Interviewer: What surface does this nanobody cover on its target, a JAB domain-containing protein from Thermofilaceae? Numbering runs sequentially along each chain and follows no antibody scheme.

The target, possibly one domain of the full protein, is: MDVCPSLIVESLNVRKIVVPSLALESLWRECPGECAAALSGTRIEDVYHVLEAYKLRGTYTQGAFRVDFGDWVEAVHRAASSGLEYIGLLHIHKDSQSTPSPLDLRRMMECPGEVWVIMSKRGVRAWVYESELRELVVFVT

The starting nanobody is: EVQLVESGGGLVQTGDSLRLSCAASGSIISGNAVAWFRQAPGKQRELVARVTSNDKTGYADFAKVRFTISRDTAKQTVYLQMSSLRPEDTAVYYCAVGNGPSGYWGQGTQVTVSS

The predicted pose of the binder on its target:
């Protein structure tokens, strides 16, 4: 509906993201086909270190899985109250690719600067949109 | 169509207080999640405070003592009372309201805290 506020200045220079394998495996096992989790943690230089993944509720609308706004706010609040940084989303596409769908890209463009970790049967890849779509290096631990 | 308009920002001194307001053009404040976010130059947006759909408040760690979120459903307005302001609080402040997967954001109000 409405777009997130965009960055005032281009500032996010993240190039890498470290994701615990347990977080990926746990969400994958619980996921019927498409699902999402909020990622939070810390940033050191150009690397995000994921410390928590929080499964989000959502619905299908207009052919895409849409995260519940209130649930997303609660996940962000949980990170902020613990002194963690909100990083972005882990999105599972069990029967698709580890690249943003056209609808995913639209959502990413509406909220520039969020990191999207997309996991499918083809692997785990990570993306961010600021002025253009950019891939990050993923390290699974 | 629904619009959110933030107001009450400005230039203030360290230690001052400000109250930010977010007025909705429709009846969307009642029973929905509402939140304040902020974004400083060169930084990601961060949550400041939120009220859940069942009126539970919560705050980012930096805001717990100094800031208060509230809403007035009769006026369809959300407030952020800020006290003991510091230069680190300098940012554009945005309100947000959501119903299910639909989220609405204001255009923001600038708060600048000089030392």

Designer: It covers a largely hydrophobic helix bearing F69, W72, V73, E74, V76, H77 and A80, along with nearby R66 and the target's N-terminal loop. Every structure and ranking here comes from a computed prediction of the interface, and none has been checked by experiment.

Much of the contact comes from the nanobody's framework. Its F37 rests on the target's W72, its L47 on V76, H77 and A80, and its W105 on C4, P5, F69 and W72. CDR2 meets the helix around H77, while CDR3 reaches F69 and R66. Each round makes a mutation in the parent, meaning the best design so far, and is judged against it.

Interviewer: What does Y104S, in CDR3, do?

Designer: It ranks about level with the parent and is not kept. The binder's tyrosine lies against the target's M1, whereas the small serine only grazes neighbouring D2. The ring's contact with the very end of the target chain seems to be worth little.

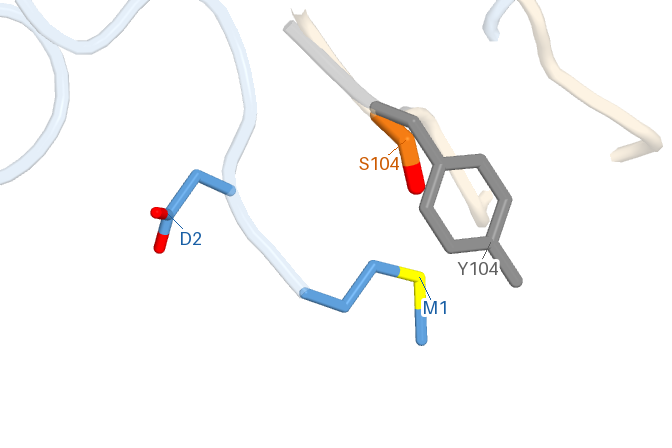
Y104S beside target M1 and D2, with the old side chain in gray, the new one in orange and target residues in blue. Only one of the repeated predictions is pictured each time, with dashes for its possible hydrogen bonds; only those that persist from model to model count as bonds in the text.

Interviewer: And P101L, in the same loop?

Designer: The ranking hardly moves, so proline stays. It leans on the target's R66 and hydrogen-bonds to it through the backbone. Leucine touches both R66 and D68 but lacks that bond, and the binder's R45 loses contact with the target's P5. The gains and losses may simply cancel.

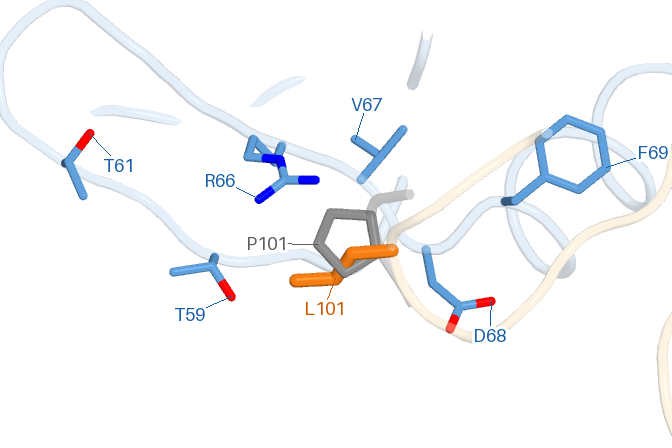
P101L with the target's T59, T61 and R66 through F69.

Interviewer: What about an acidic side chain at 104, with Y104E?

Designer: That ranks neither appreciably higher nor lower, and the parent stands. Glutamate lies on the target's M1 as tyrosine does. Elsewhere, the binder's A33 settles against target F69, while its R45 leaves P5 and its R50 gives up both packing and hydrogen bonding with H77. Position 104 apparently has no need of an aromatic ring.

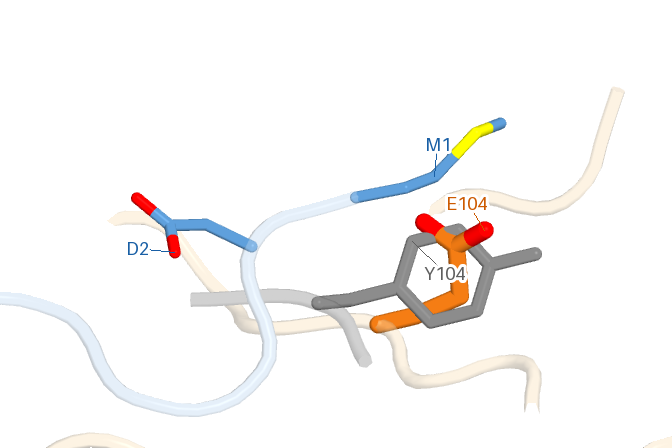
Y104E next to M1 and D2 of the target.

Interviewer: How does A96Y fare, at the base of CDR3?

Designer: It ranks far lower and is dropped. In the parent, the alanine's methyl group sits against the target's F69. With tyrosine, the prediction cannot place the nanobody reliably, so there are no new contacts to read. My inference is that a space suited to a methyl group cannot hold a phenol ring without pushing F69 away.

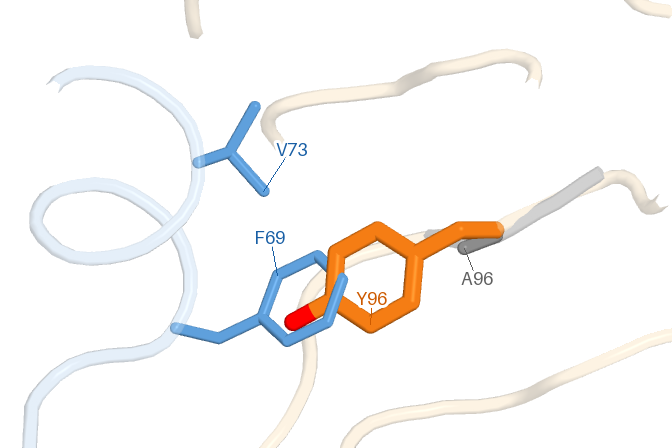
A96Y laid onto the parent's pose, with target F69 and V73.

Interviewer: Two residues along, what happens with G98F?

Designer: This too ranks far below the parent, which keeps its glycine. That residue only brushes the target's F69, and one could imagine a phenylalanine making ring-to-ring contact there. Instead, no dependable arrangement of the complex emerges. A light contact does not necessarily mean there is room for a side chain.

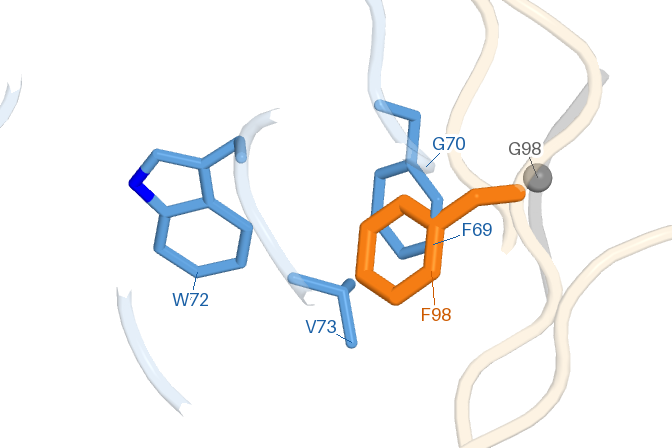
G98F superimposed on the parent's pose, beside target F69, G70, W72 and V73.

Interviewer: And G98N, which is smaller and polar?

Designer: Much lower again, so it is set aside. The glycine's faint touch on target F69 gives way to a complex with no trustworthy geometry. An aromatic ring therefore cannot be the whole problem. Even a medium side chain may crowd this spot, or CDR3 may need a backbone shape that comes most easily to glycine.

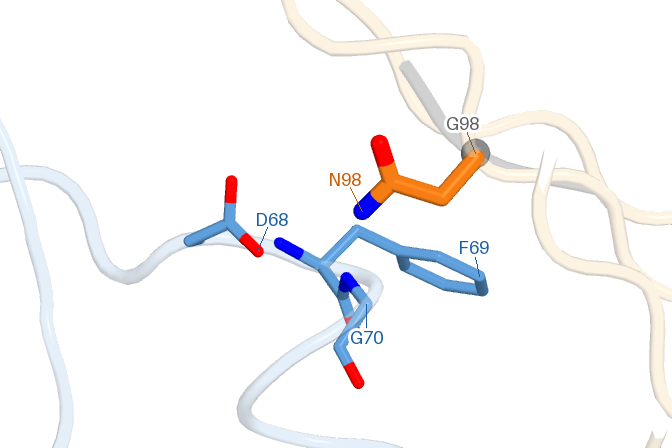
G98N placed on the parent's pose, near target D68, F69 and G70.

Interviewer: What comes of S102I, also in CDR3?

Designer: It roughly ties with the parent and is not adopted. Serine and isoleucine both merely skim the target's F69, and the binder's R45 loses its contact with target P5. A hydrophobic side chain generally helps when it can bury itself against something, and this one appears to find little within reach.

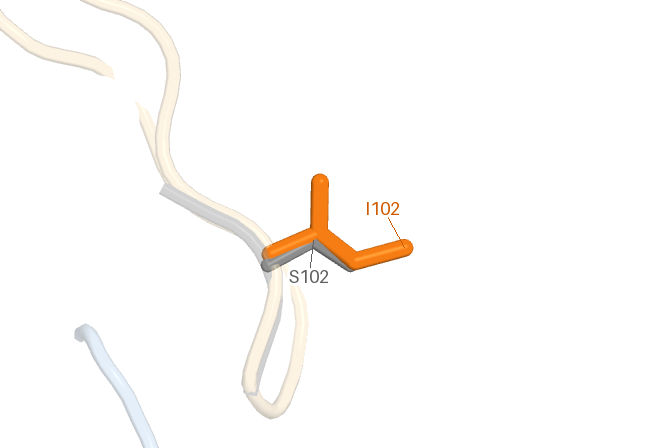
S102I, with no target residue close enough to be drawn.

Interviewer: Moving to CDR2, how does R50N do?

Designer: It ranks lower, and arginine is retained. The binder's R50 lies along the target's V73 and H77, hydrogen-bonds to H77 and forms a salt bridge with E74. Asparagine, shorter and neutral, keeps only V73.

The nanobody also shifts. Its A33 and A35 come against target F69 and its L47 against V73, but CDR3 loses the backbone hydrogen bonds from G100 to F69 and from P101 to R66. The added packing does not seem to repay the lost polar interactions.

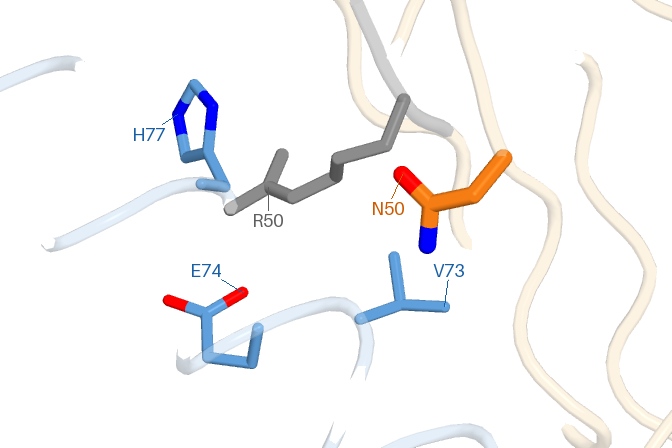
R50N facing the target's V73, E74 and H77.

Interviewer: What about a larger ring at 104, with Y104W?

Designer: The rank is essentially unchanged, and so is the parent. Tryptophan gives up the tyrosine's contact with target M1 and finds no consistent partner. Meanwhile the binder's A33 gains contact with F69, and its P101 loses the backbone bond to R66. With small, acidic and bulky replacements all ranking alike, position 104 looks peripheral.

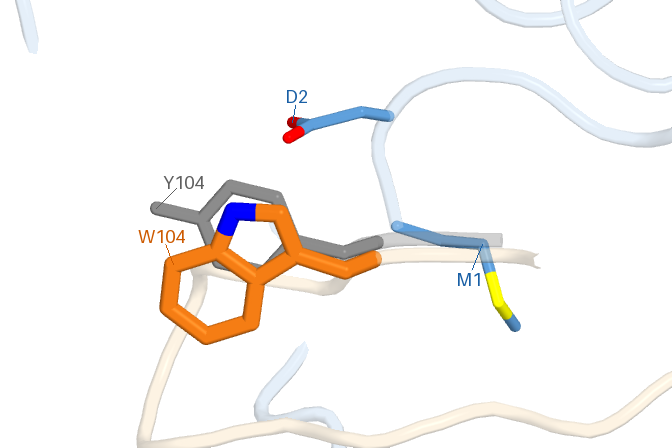
Y104W shown with target residues M1 and D2.

Interviewer: How does G58R, in CDR2, turn out?

Designer: It falls far lower in the ranking and is discarded. The glycine sits just within reach of the target's H77, and with arginine the nanobody has no well-defined placement. Next door, the binder's Y59 hydrogen-bonds to H77 through its backbone, so a long side chain might obstruct that close approach. There are no contacts from the variant to confirm this.

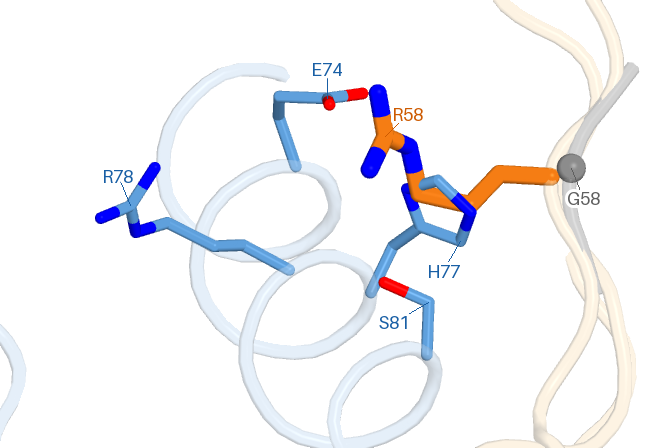
G58R laid onto the parent's pose, with target E74, H77, R78 and S81.

Interviewer: What does reversing a charge with R50D do?

Designer: The design ranks lower and is not carried forward. The arginine's contacts with target V73, E74 and H77 disappear, and the nanobody docks differently, with the aspartate touching the target's K16 and forming a salt bridge to it. In the original arrangement, an acid would probably be repelled by E74. A new salt bridge can be a sign that the binder has moved, without being an improvement.

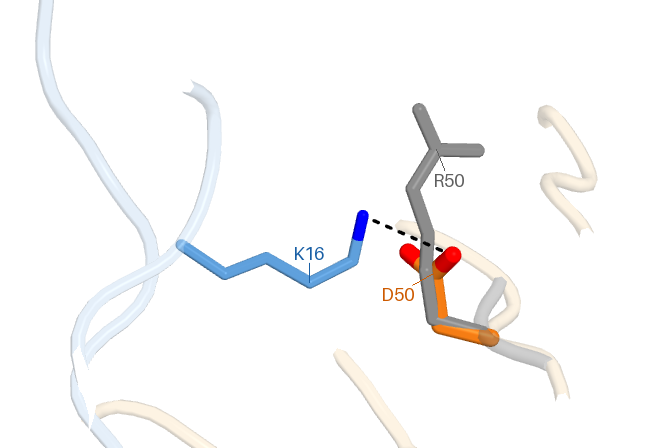
R50D beside target K16, with the parent laid onto the new pose.

Interviewer: Back in CDR3, what about G98P?

Designer: Far lower, so glycine remains. Its slight contact with target F69 is again replaced by an uncertain complex. Proline restricts the backbone as well as adding bulk. Since phenylalanine, asparagine and proline all fare so poorly, I infer that the position needs glycine's small size, its flexibility, or both.

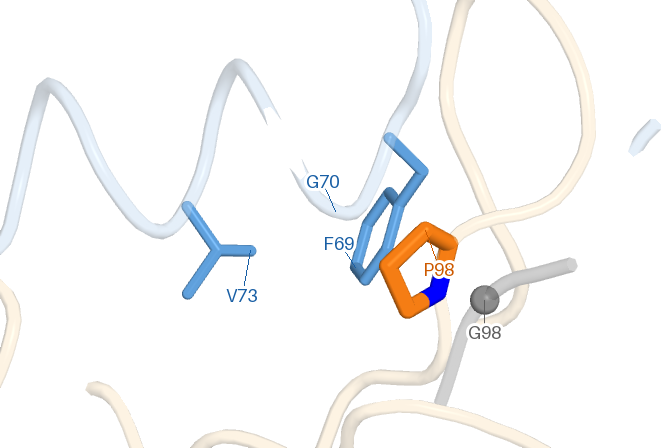
G98P overlaid on the parent's pose, near target F69, G70 and V73.

Interviewer: And A33V, in CDR1?

Designer: That ranks higher and becomes the new parent. Alanine scarcely reaches the target's F69 and G70, while valine rests against F69 and V73. Its two extra methyl groups plausibly fill a gap over the hydrophobic face of the helix, without burying any polar group that would need a partner.

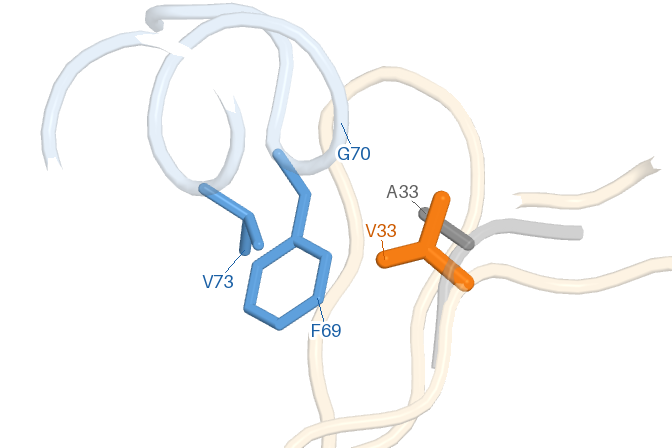
A33V with F69, G70 and V73 of the target helix.

Interviewer: With V33 in place, how does R50N compare?

Designer: It ranks lower than the new parent, so R50 stays. Once more, asparagine holds on to target V73 and loses the interactions with E74 and H77. The binder's Y59 also loses its backbone bond to H77, its L47 comes off V76, and its Q44 trades a hydrogen bond to the backbone of G113 for one to E85. The valine evidently does not make up for what is lost, most likely arginine's reach and positive charge.

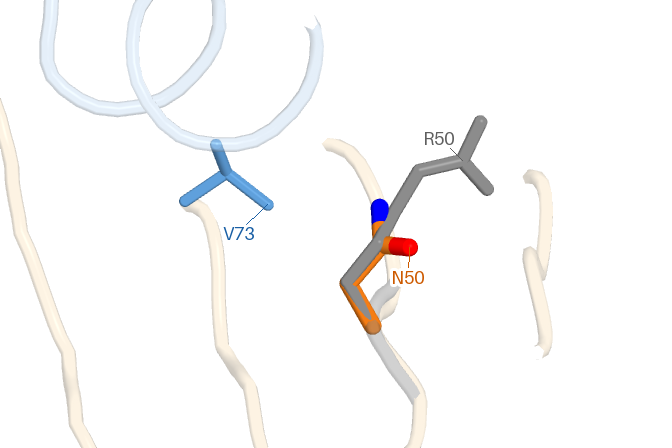
R50N beside target V73, with the V33 parent laid onto the new pose.

Interviewer: And what does P101L do in the V33 parent?

Designer: Here it ranks higher, and it is kept. In this parent, proline touches the target's R66 without the backbone hydrogen bond. Leucine keeps the contact and restores the bond, although the binder's V33 loses its packing against target F69. Because the bond comes from the backbone, leucine probably helps indirectly, by changing how the loop sits. The same mutation makes no real difference alongside A33, so its value depends on the rest of the design.

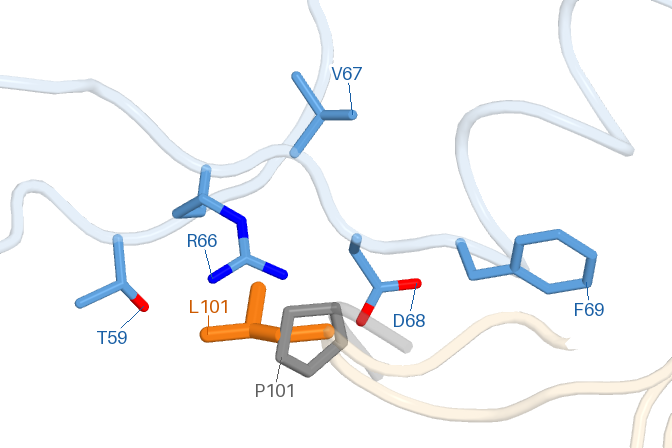
P101L in the V33 parent, with target T59 and R66 through F69.

Interviewer: Which design is best overall?

Designer: The one carrying A33V and P101L, which ranks higher than the starting nanobody and has a confidently predicted interface.

Its sequence is: EVQLVESGGGLVQTGDSLRLSCAASGSIISGNVVAWFRQAPGKQRELVARVTSNDKTGYADFAKVRFTISRDTAKQTVYLQMSSLRPEDTAVYYCAVGNGLSGYWGQGTQVTVSS

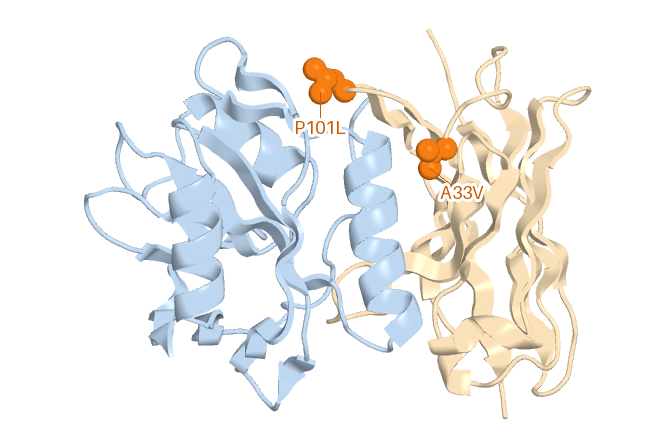
The whole final complex, with the target in pale blue, the nanobody in pale orange and the side chains from A33V and P101L as orange spheres.

Interviewer: So what does this target want from a binder?

Designer: The predictions favor hydrophobic cover for the helix, with polar interactions around it. In the final model, the binder's F37, L47 and W105 cover target F69, W72, V76 and A80. Around them, the binder's R45 forms a salt bridge with E114, its Q44 bonds to the backbone of I87 and G113, and its Y59, D61 and G100 use their backbones to bond to H77, A80 and F69 respectively. None of those binder positions is mutated here, so their individual worth is untested.

Among the tested positions, the predictions favor a long, positive arginine at 50, facing target E74 and H77, and a compact hydrophobic valine at 33, against V73. With that valine present, they prefer leucine at 101, beside R66. Positions 102 and 104 tolerate the substitutions tried but gain nothing from them.

The changes to avoid are a short neutral or acidic residue at 50, and added bulk where the binder's smallest residues approach the helix. For predicted binding, alanine at 96 and glycine at 58 and 98 are best left in place.